The target is a creatininase family protein from Vibrio hepatarius.

Target sequence: MELEVCNEQQAIKLLSEAKVALLPLGATEPHGNHLPLATDTLLATEFAKRIDQHFGEETVLLPTIPFGQVWSLQHFAGAIDIGTELLSELLTKIARNMREYGVDTLAVINTHFGNFDAMKTAARALKAEGVTLISITWPGTRNIALQLQESASPHPSFMHADEIETSLACYLIPDSVDLDSAQANYPEFPPHFSSVPFHWTEFSNTAVLGDPTKASAEKGEKLVQASLEAAIQIITDFKGIRK

Starting binder sequence: SEEELEEMKPFGRMWGVADSEVEDIAKKMAKVDDPDEFFEWLKINYIQFAIGLDSAEELADEFM

Here is the predicted structure of the unmutated complex.
Amino acid sequence: MELEVCNEQQAIKLLSEAKVALLPLGATEPHGNHLPLATDTLLATEFAKRIDQHFGEETVLLPTIPFGQVWSLQHFAGAIDIGTELLSELLTKIARNMREYGVDTLAVINTHFGNFDAMKTAARALKAEGVTLISITWPGTRNIALQLQESASPHPSFMHADEIETSLACYLIPDSVDLDSAQANYPEFPPHFSSVPFHWTEFSNTAVLGDPTKASAEKGEKLVQASLEAAIQIITDFKGIRK
Amino acid sequence: SEEELEEMKPFGRMWGVADSEVEDIAKKMAKVDDPDEFFEWLKINYIQFAIGLDSAEELADEFM
Repeated sequence: MELEVCNEQQAIKLLSEAKVALLPLGATEPHGNHLPLATDTLLATEFAKRIDQHFGEETVLLPTIPFGQVWSLQHFAGAIDIGTELLSELLTKIARNMREYGVDTLAVINTHFGNFDAMKTAARALKAEGVTLISITWPGTRNIALQLQESASPHPSFMHADEIETSLACYLIPDSVDLDSAQANYPEFPPHFSSVPFHWTEFSNTAVLGDPTKASAEKGEKLVQASLEAAIQIITDFKGIRK
Repeated sequence: SEEELEEMKPFGRMWGVADSEVEDIAKKMAKVDDPDEFFEWLKINYIQFAIGLDSAEELADEFM
């Protein structure tokens, strides 16, 4: 149930029954001409709503965080980087507030890979306090994505606003997608890309890494169904394993 | 081993890796002797699992 739409009495009831808090975590960064800067935020929100619908009264859905760590895409227009340290502190403080209501487990429903270090740092800090942070970023999608992807990967490890992410958006946020504006981008990565940090403006004319022109809502549906099943299983099984 | 797999599953869940994905990871781990090679494979194929570790050395100590 969504916390932000509750009045005072509704919030008291919801928080007394919830076992897990769901925190959608996005970012504000460019995703090419076919997707909005809010793509991560919108995807995290819609995916977390589906998780919350499955669990009913056992979850409380928190307001979405629309900012994240986006250092790599700084200097593309509209990127807003709040850095890992501030994000980690924000996650930790939200989790501590939820613990005061008796909700000692926070599942962060993340859609932006730049947020991983913040979640890792927060999870470790919270563990010492008996608070659990579960990090959830599109679980269960690797094998189905390999089957569905038609386009070549732009890099073994780096893709952005590509066929897979755009397919997720086609299904979850179709009104925010302009496929007619989608363009593939396969820049040459600089030497030592894996060893030293680069802003992507140093080697790419757009934020896109890959080929969004192959995206479809049908692919998105299959990806989301697999990921939702995995996310539900993780949350269910984690709650069953105490200590 | 089966004992190692059951240790890997709770770790995986914390970092958003489903039990079936941990089984894929365990299968690959059985085929690779070099922790550095396996950790590189993890970063490419299951970064969520890799991010929960600080190094290939920690991977080897905990699961290999």

All structures and effects on binding described here are computed, and none has been measured experimentally.

The first candidate, W15L/N45K, ranks far below the starting design. Originally, binder W15 rests against target K120, while binder N45 lies against target R142 and hydrogen-bonds to it through backbone and side chain. The variant has no reliably modeled binding position. Leucine may cover less of K120, and lysine may repel R142, but the two effects cannot be separated.

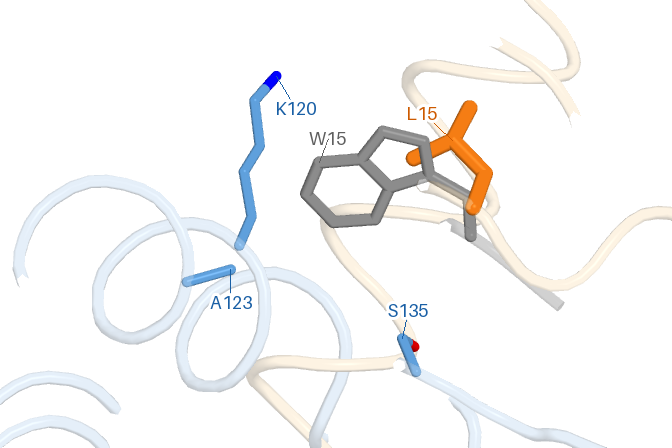
W15L is overlaid on the earlier design's pose near target K120, A123 and S135, with the old side chain gray, the new one orange and target residues blue. Here and below, any dashes link polar atoms that lie close in one sampled model; the description keeps to bonds found in a majority of the models.

With L53Q/D54E, predicted affinity is much lower than at the start. In the original binder loop, the L53 backbone hydrogen-bonds to target K120, and D54 forms salt bridges with target K120 and R124. Glutamate keeps the charge, so its extra length or the polar replacement of leucine may be responsible, although the variant's placement is too uncertain to tell.

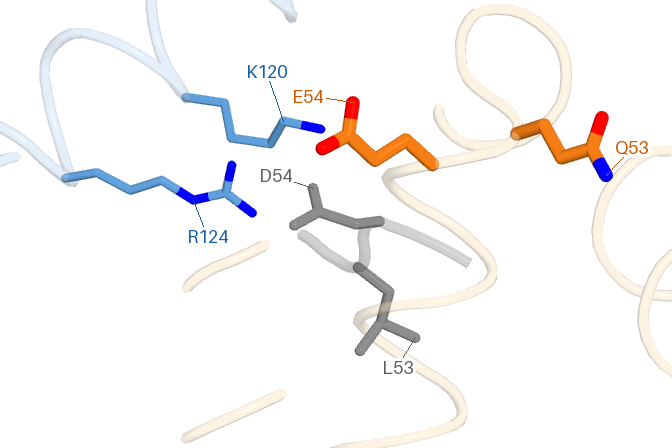
L53Q/D54E is shown with target K120 and R124.

M14L/D19N also ranks far lower, leaving the starting design as the current lead. Binder M14 shares a backbone-to-backbone hydrogen bond with target S135, and binder D19 sits near the like-charged target D237. Leucine could in principle keep that bond, and asparagine removes the charge, but no dependable bound structure emerges to explain the drop.

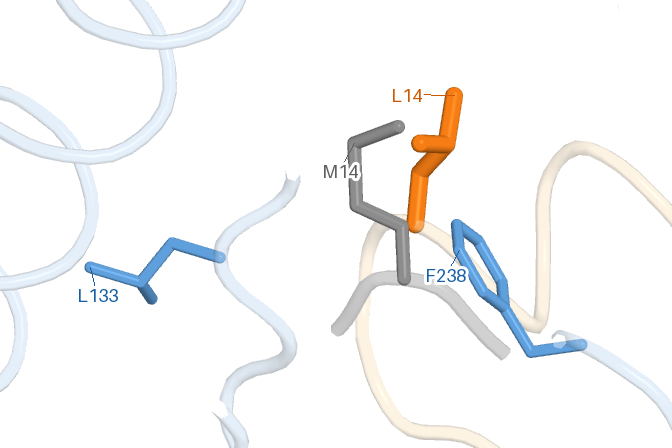
M14L is superimposed on the earlier design's pose beside target L133 and F238.

N45F/Q48T is predicted to destabilize the complex severely. In the lead, binder N45 hydrogen-bonds to target R142, while binder Q48 lies against target F116 and bonds to the backbone of target T137. The new contacts are unresolved, but phenylalanine cannot reproduce an amide's hydrogen bonds, and threonine may be too short to reach T137.

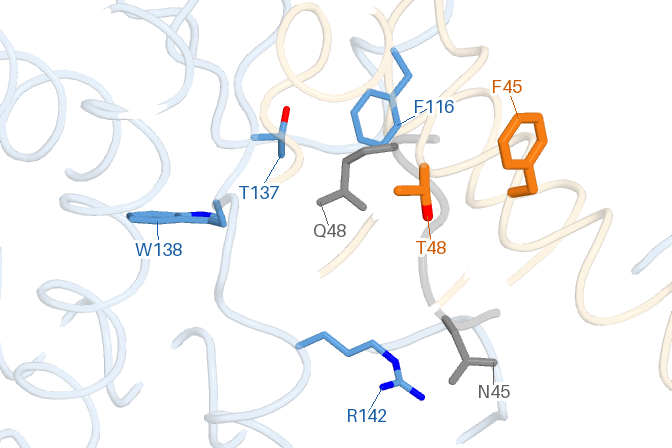
N45F/Q48T is laid onto the earlier design's pose with target F116, T137, W138 and R142.

F11H/R13Y/L53F ranks higher and becomes the current lead. In the binder's first helix, R13 lies against target I234 and D237; its replacement Y13 hydrogen-bonds to D237 and packs against target D237, F238 and I241. Binder D19 also gains packing and a backbone hydrogen bond with target Q233. Binder position 11 still makes no stable contact, and F53 keeps the backbone bond to target K120. Tyrosine's ring and hydroxyl plausibly suit this mixed nonpolar and acidic patch, though its contribution is not isolated.

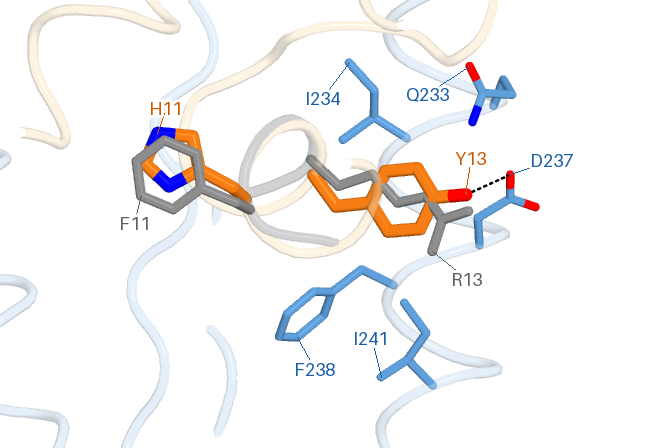
R13Y and F11H appear with target Q233, I234, D237, F238 and I241.

Adding E4L/M14I raises predicted affinity, and both changes are carried forward. Binder position 4 has no persistent target contact before or after. Binder I14 preserves the backbone pairing with target S135 and adds packing against target F238. Isoleucine's shape may fit here, but the accompanying changes prevent a clean comparison with the earlier leucine.

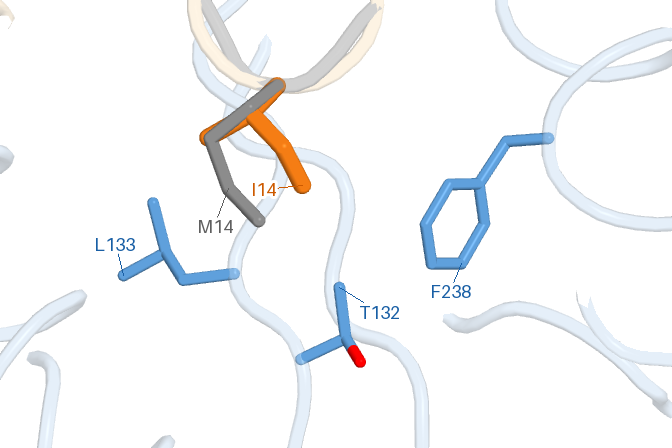
M14I is shown beside target T132, L133 and F238.

Y13R/D19M/D24Y ranks far below the current lead. Binder R13 trades tyrosine's hydrogen bond to target D237 for a salt bridge, and touches target F238 but not I241. In the binder's second helix, M19 loses the contacts with target Q233, and Y24 loses the hydrogen bond to target N143. Binder A18 also leaves target A230. The salt bridge apparently cannot offset these losses.

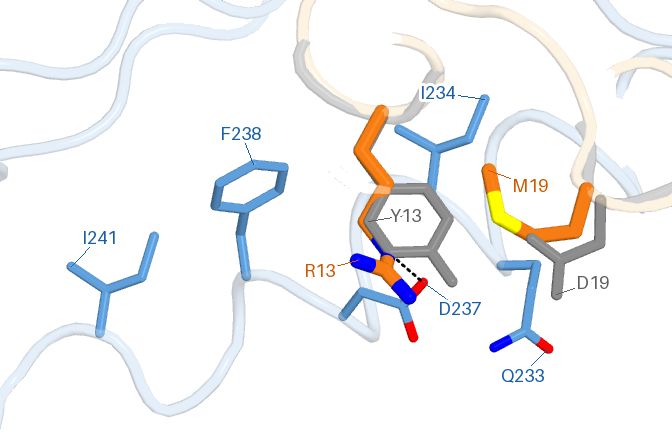
Y13R and D19M are drawn with target Q233, I234, D237, F238 and I241.

P10Y/D19N is predicted to stabilize the complex and gives the new lead. Binder Y10 packs against target F238, whereas proline has no lasting contact. Binder N19 retains the contacts with target Q233 and replaces a like-charge encounter with a hydrogen bond to target D237, while binder Y13 loses its own bond to that residue. Aromatic packing and relief of repulsion may both help, although D19N is not enough for a gain when paired with M14L in the starting design.

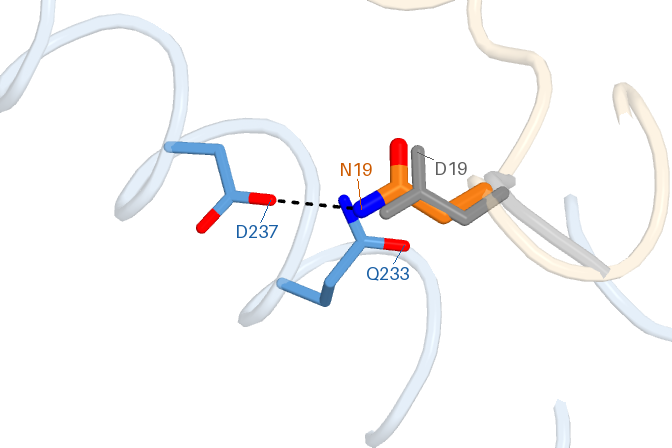
D19N is shown with target Q233 and D237.

Predicted affinity is much lower for Y13A/Y46L. Binder Y13 covers target D237, F238 and I241, whereas alanine only grazes target I234 and F238. Binder A18 and N19 also lose their contacts with target A230 and Q233, respectively. Binder L46 still lies against target R142, as tyrosine does, which suggests that the missing bulk at position 13 matters more.

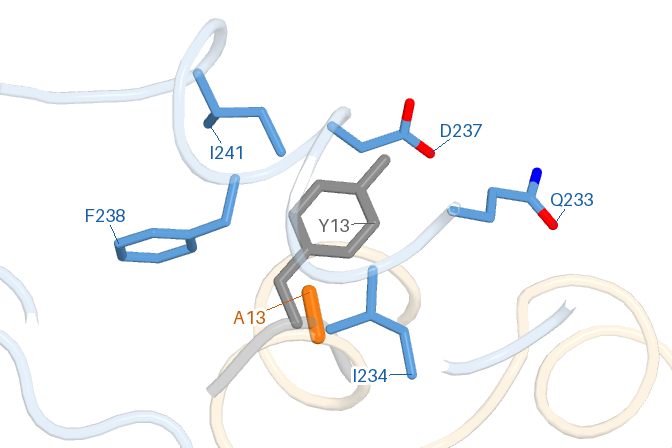
Y13A appears among target Q233, I234, D237, F238 and I241.

N19S/Y46F ranks lower than the lead. Binder S19 only brushes target D237, giving up asparagine's hydrogen bond there and its contacts with target Q233. Binder F46 stays against target R142. Serine may be too short to span these target residues, though removing the hydroxyl at position 46 could also contribute.

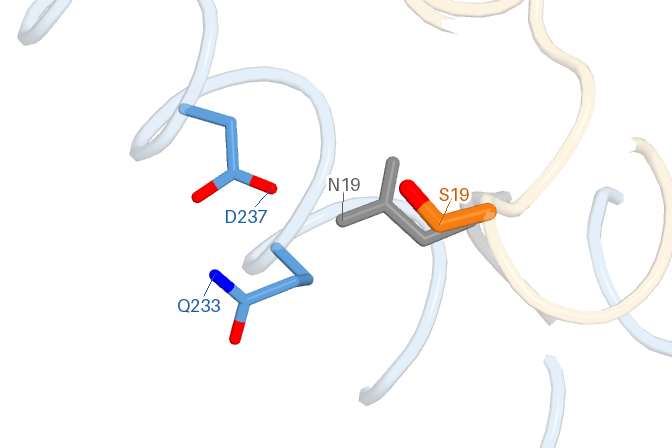
N19S is drawn next to target Q233 and D237.

Y13K/Q48P/I51M brings a large predicted destabilization. Binder K13 still meets target D237 and F238 but loses I241. In the binder's fourth helix, P48 loses the hydrogen bond to target T137 and most contact with target F116, and proline may also distort the helix. Binder M51 keeps isoleucine's contacts with target F116 and K120. Elsewhere, binder A18 separates from target A230, and binder N19 loses its hydrogen bonds to target Q233 and D237, so the penalty may have several sources.

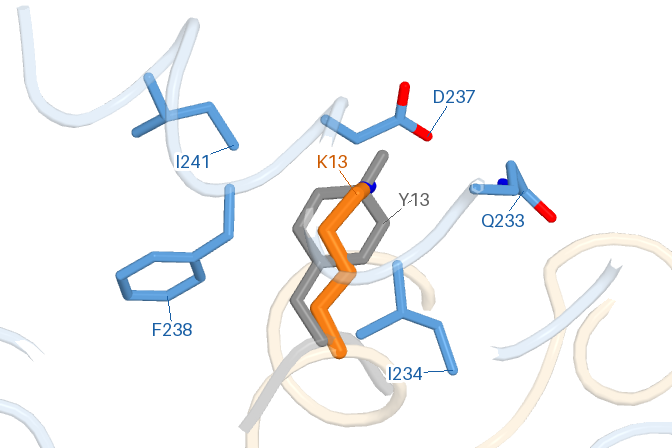
Y13K is shown with target Q233, I234, D237, F238 and I241.

Y10Q/I44F ranks far lower than the current lead. Binder Q10 gives up tyrosine's packing against target F238. In the binder's third helix, F44 settles against target P156 and S157, which isoleucine scarcely reaches. That added contact may be worth less than the lost one, or the larger side chain may carry a cost of its own.

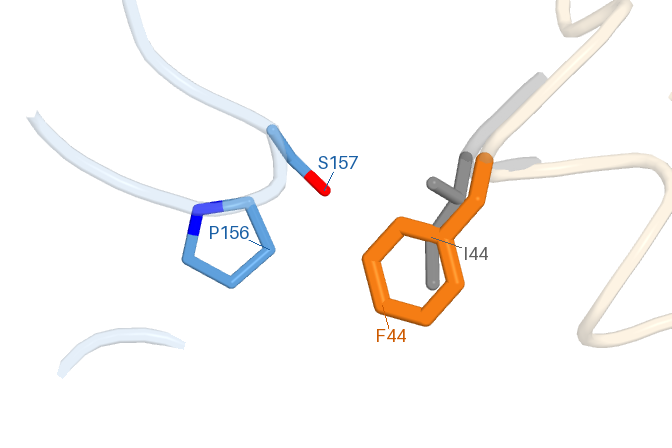
I44F appears beside target P156 and S157.

For A18L/F53R, predicted affinity is far lower. In the lead's loops, binder A18 sits against target A230, and the backbone of binder F53 bonds to target K120. The variant cannot be placed reliably. Leucine might crowd a space suited to alanine, and arginine might be repelled by target K120 and R124.

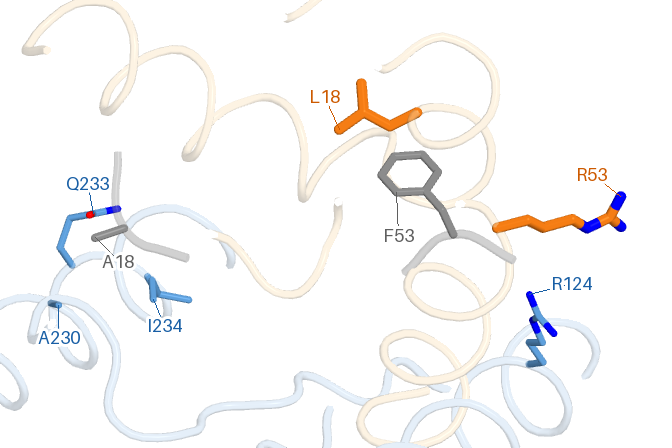
A18L/F53R is overlaid on the earlier design's pose with target R124, A230, Q233 and I234.

V17D/Y46W/Q48L is predicted to destabilize the complex greatly. In the lead, binder V17 skims target I234, binder Y46 lies against target R142, and binder Q48 engages target F116 and T137. The variant's binding geometry is uncertain. Possible causes include a charge near nonpolar I234, excess bulk at position 46 and the loss of glutamine's hydrogen bond.

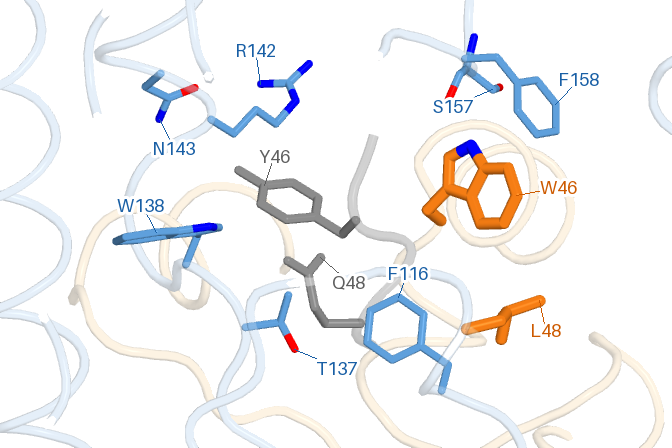
Y46W and Q48L are superimposed on the earlier design's pose with target F116, T137, W138, R142, N143, S157 and F158.

Y10R/D54L ranks far lower, so the lead is unchanged. The changes remove the binder ring that meets target F238 and the carboxylate that pairs with target K120 and R124. Either loss could account for the result, but no trustworthy model of the complex is available to distinguish them.

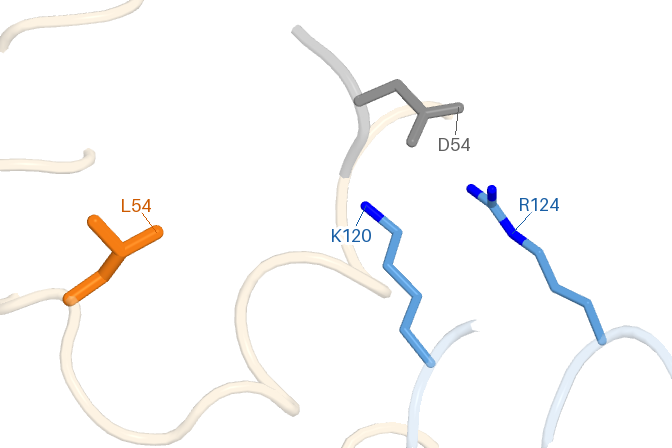
D54L is laid onto the earlier design's pose near target K120 and R124.

The best design overall carries E4L/P10Y/F11H/R13Y/M14I/D19N/L53F. It ranks far above the start, and its interface is predicted with confidence.

Final binder sequence: SEELLEEMKYHGYIWGVANSEVEDIAKKMAKVDDPDEFFEWLKINYIQFAIGFDSAEELADEFM

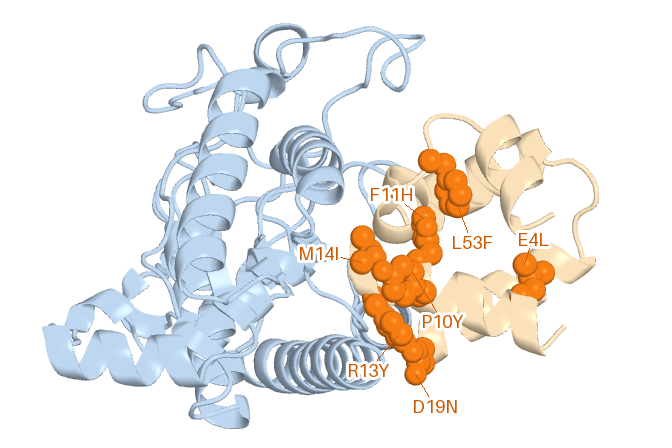
The final complex is shown with the target pale blue, the binder pale orange and side chains that differ from the start as orange spheres.

The predictions favor tyrosines at binder positions 10 and 13 against the target helix bearing D237, F238 and I241. Nearby, they favor a small alanine at binder position 18 against target A230 and a neutral asparagine at 19 linking target Q233 and D237. Binder I14 and G16 pair through their backbones with target S135, although the packing of I14 against target F238 does not persist in the final model. Binder W15 covers target K120 and S135.

The favored designs also retain hydrogen bonds from the polar binder residues E21, D24, N45 and Q48 to target G140, N143, R142 and T137, respectively. Binder Y46 rests against target R142, nonpolar binder I47 and I51 cover target F116, and binder D54 supplies a negative charge for target K120 and R124.

Candidates rank lower when they remove either tyrosine in the first helix, shorten N19, enlarge A18, or replace D24, N45, Q48 or D54. Because every candidate combines changes, these preferences at individual positions remain inferences.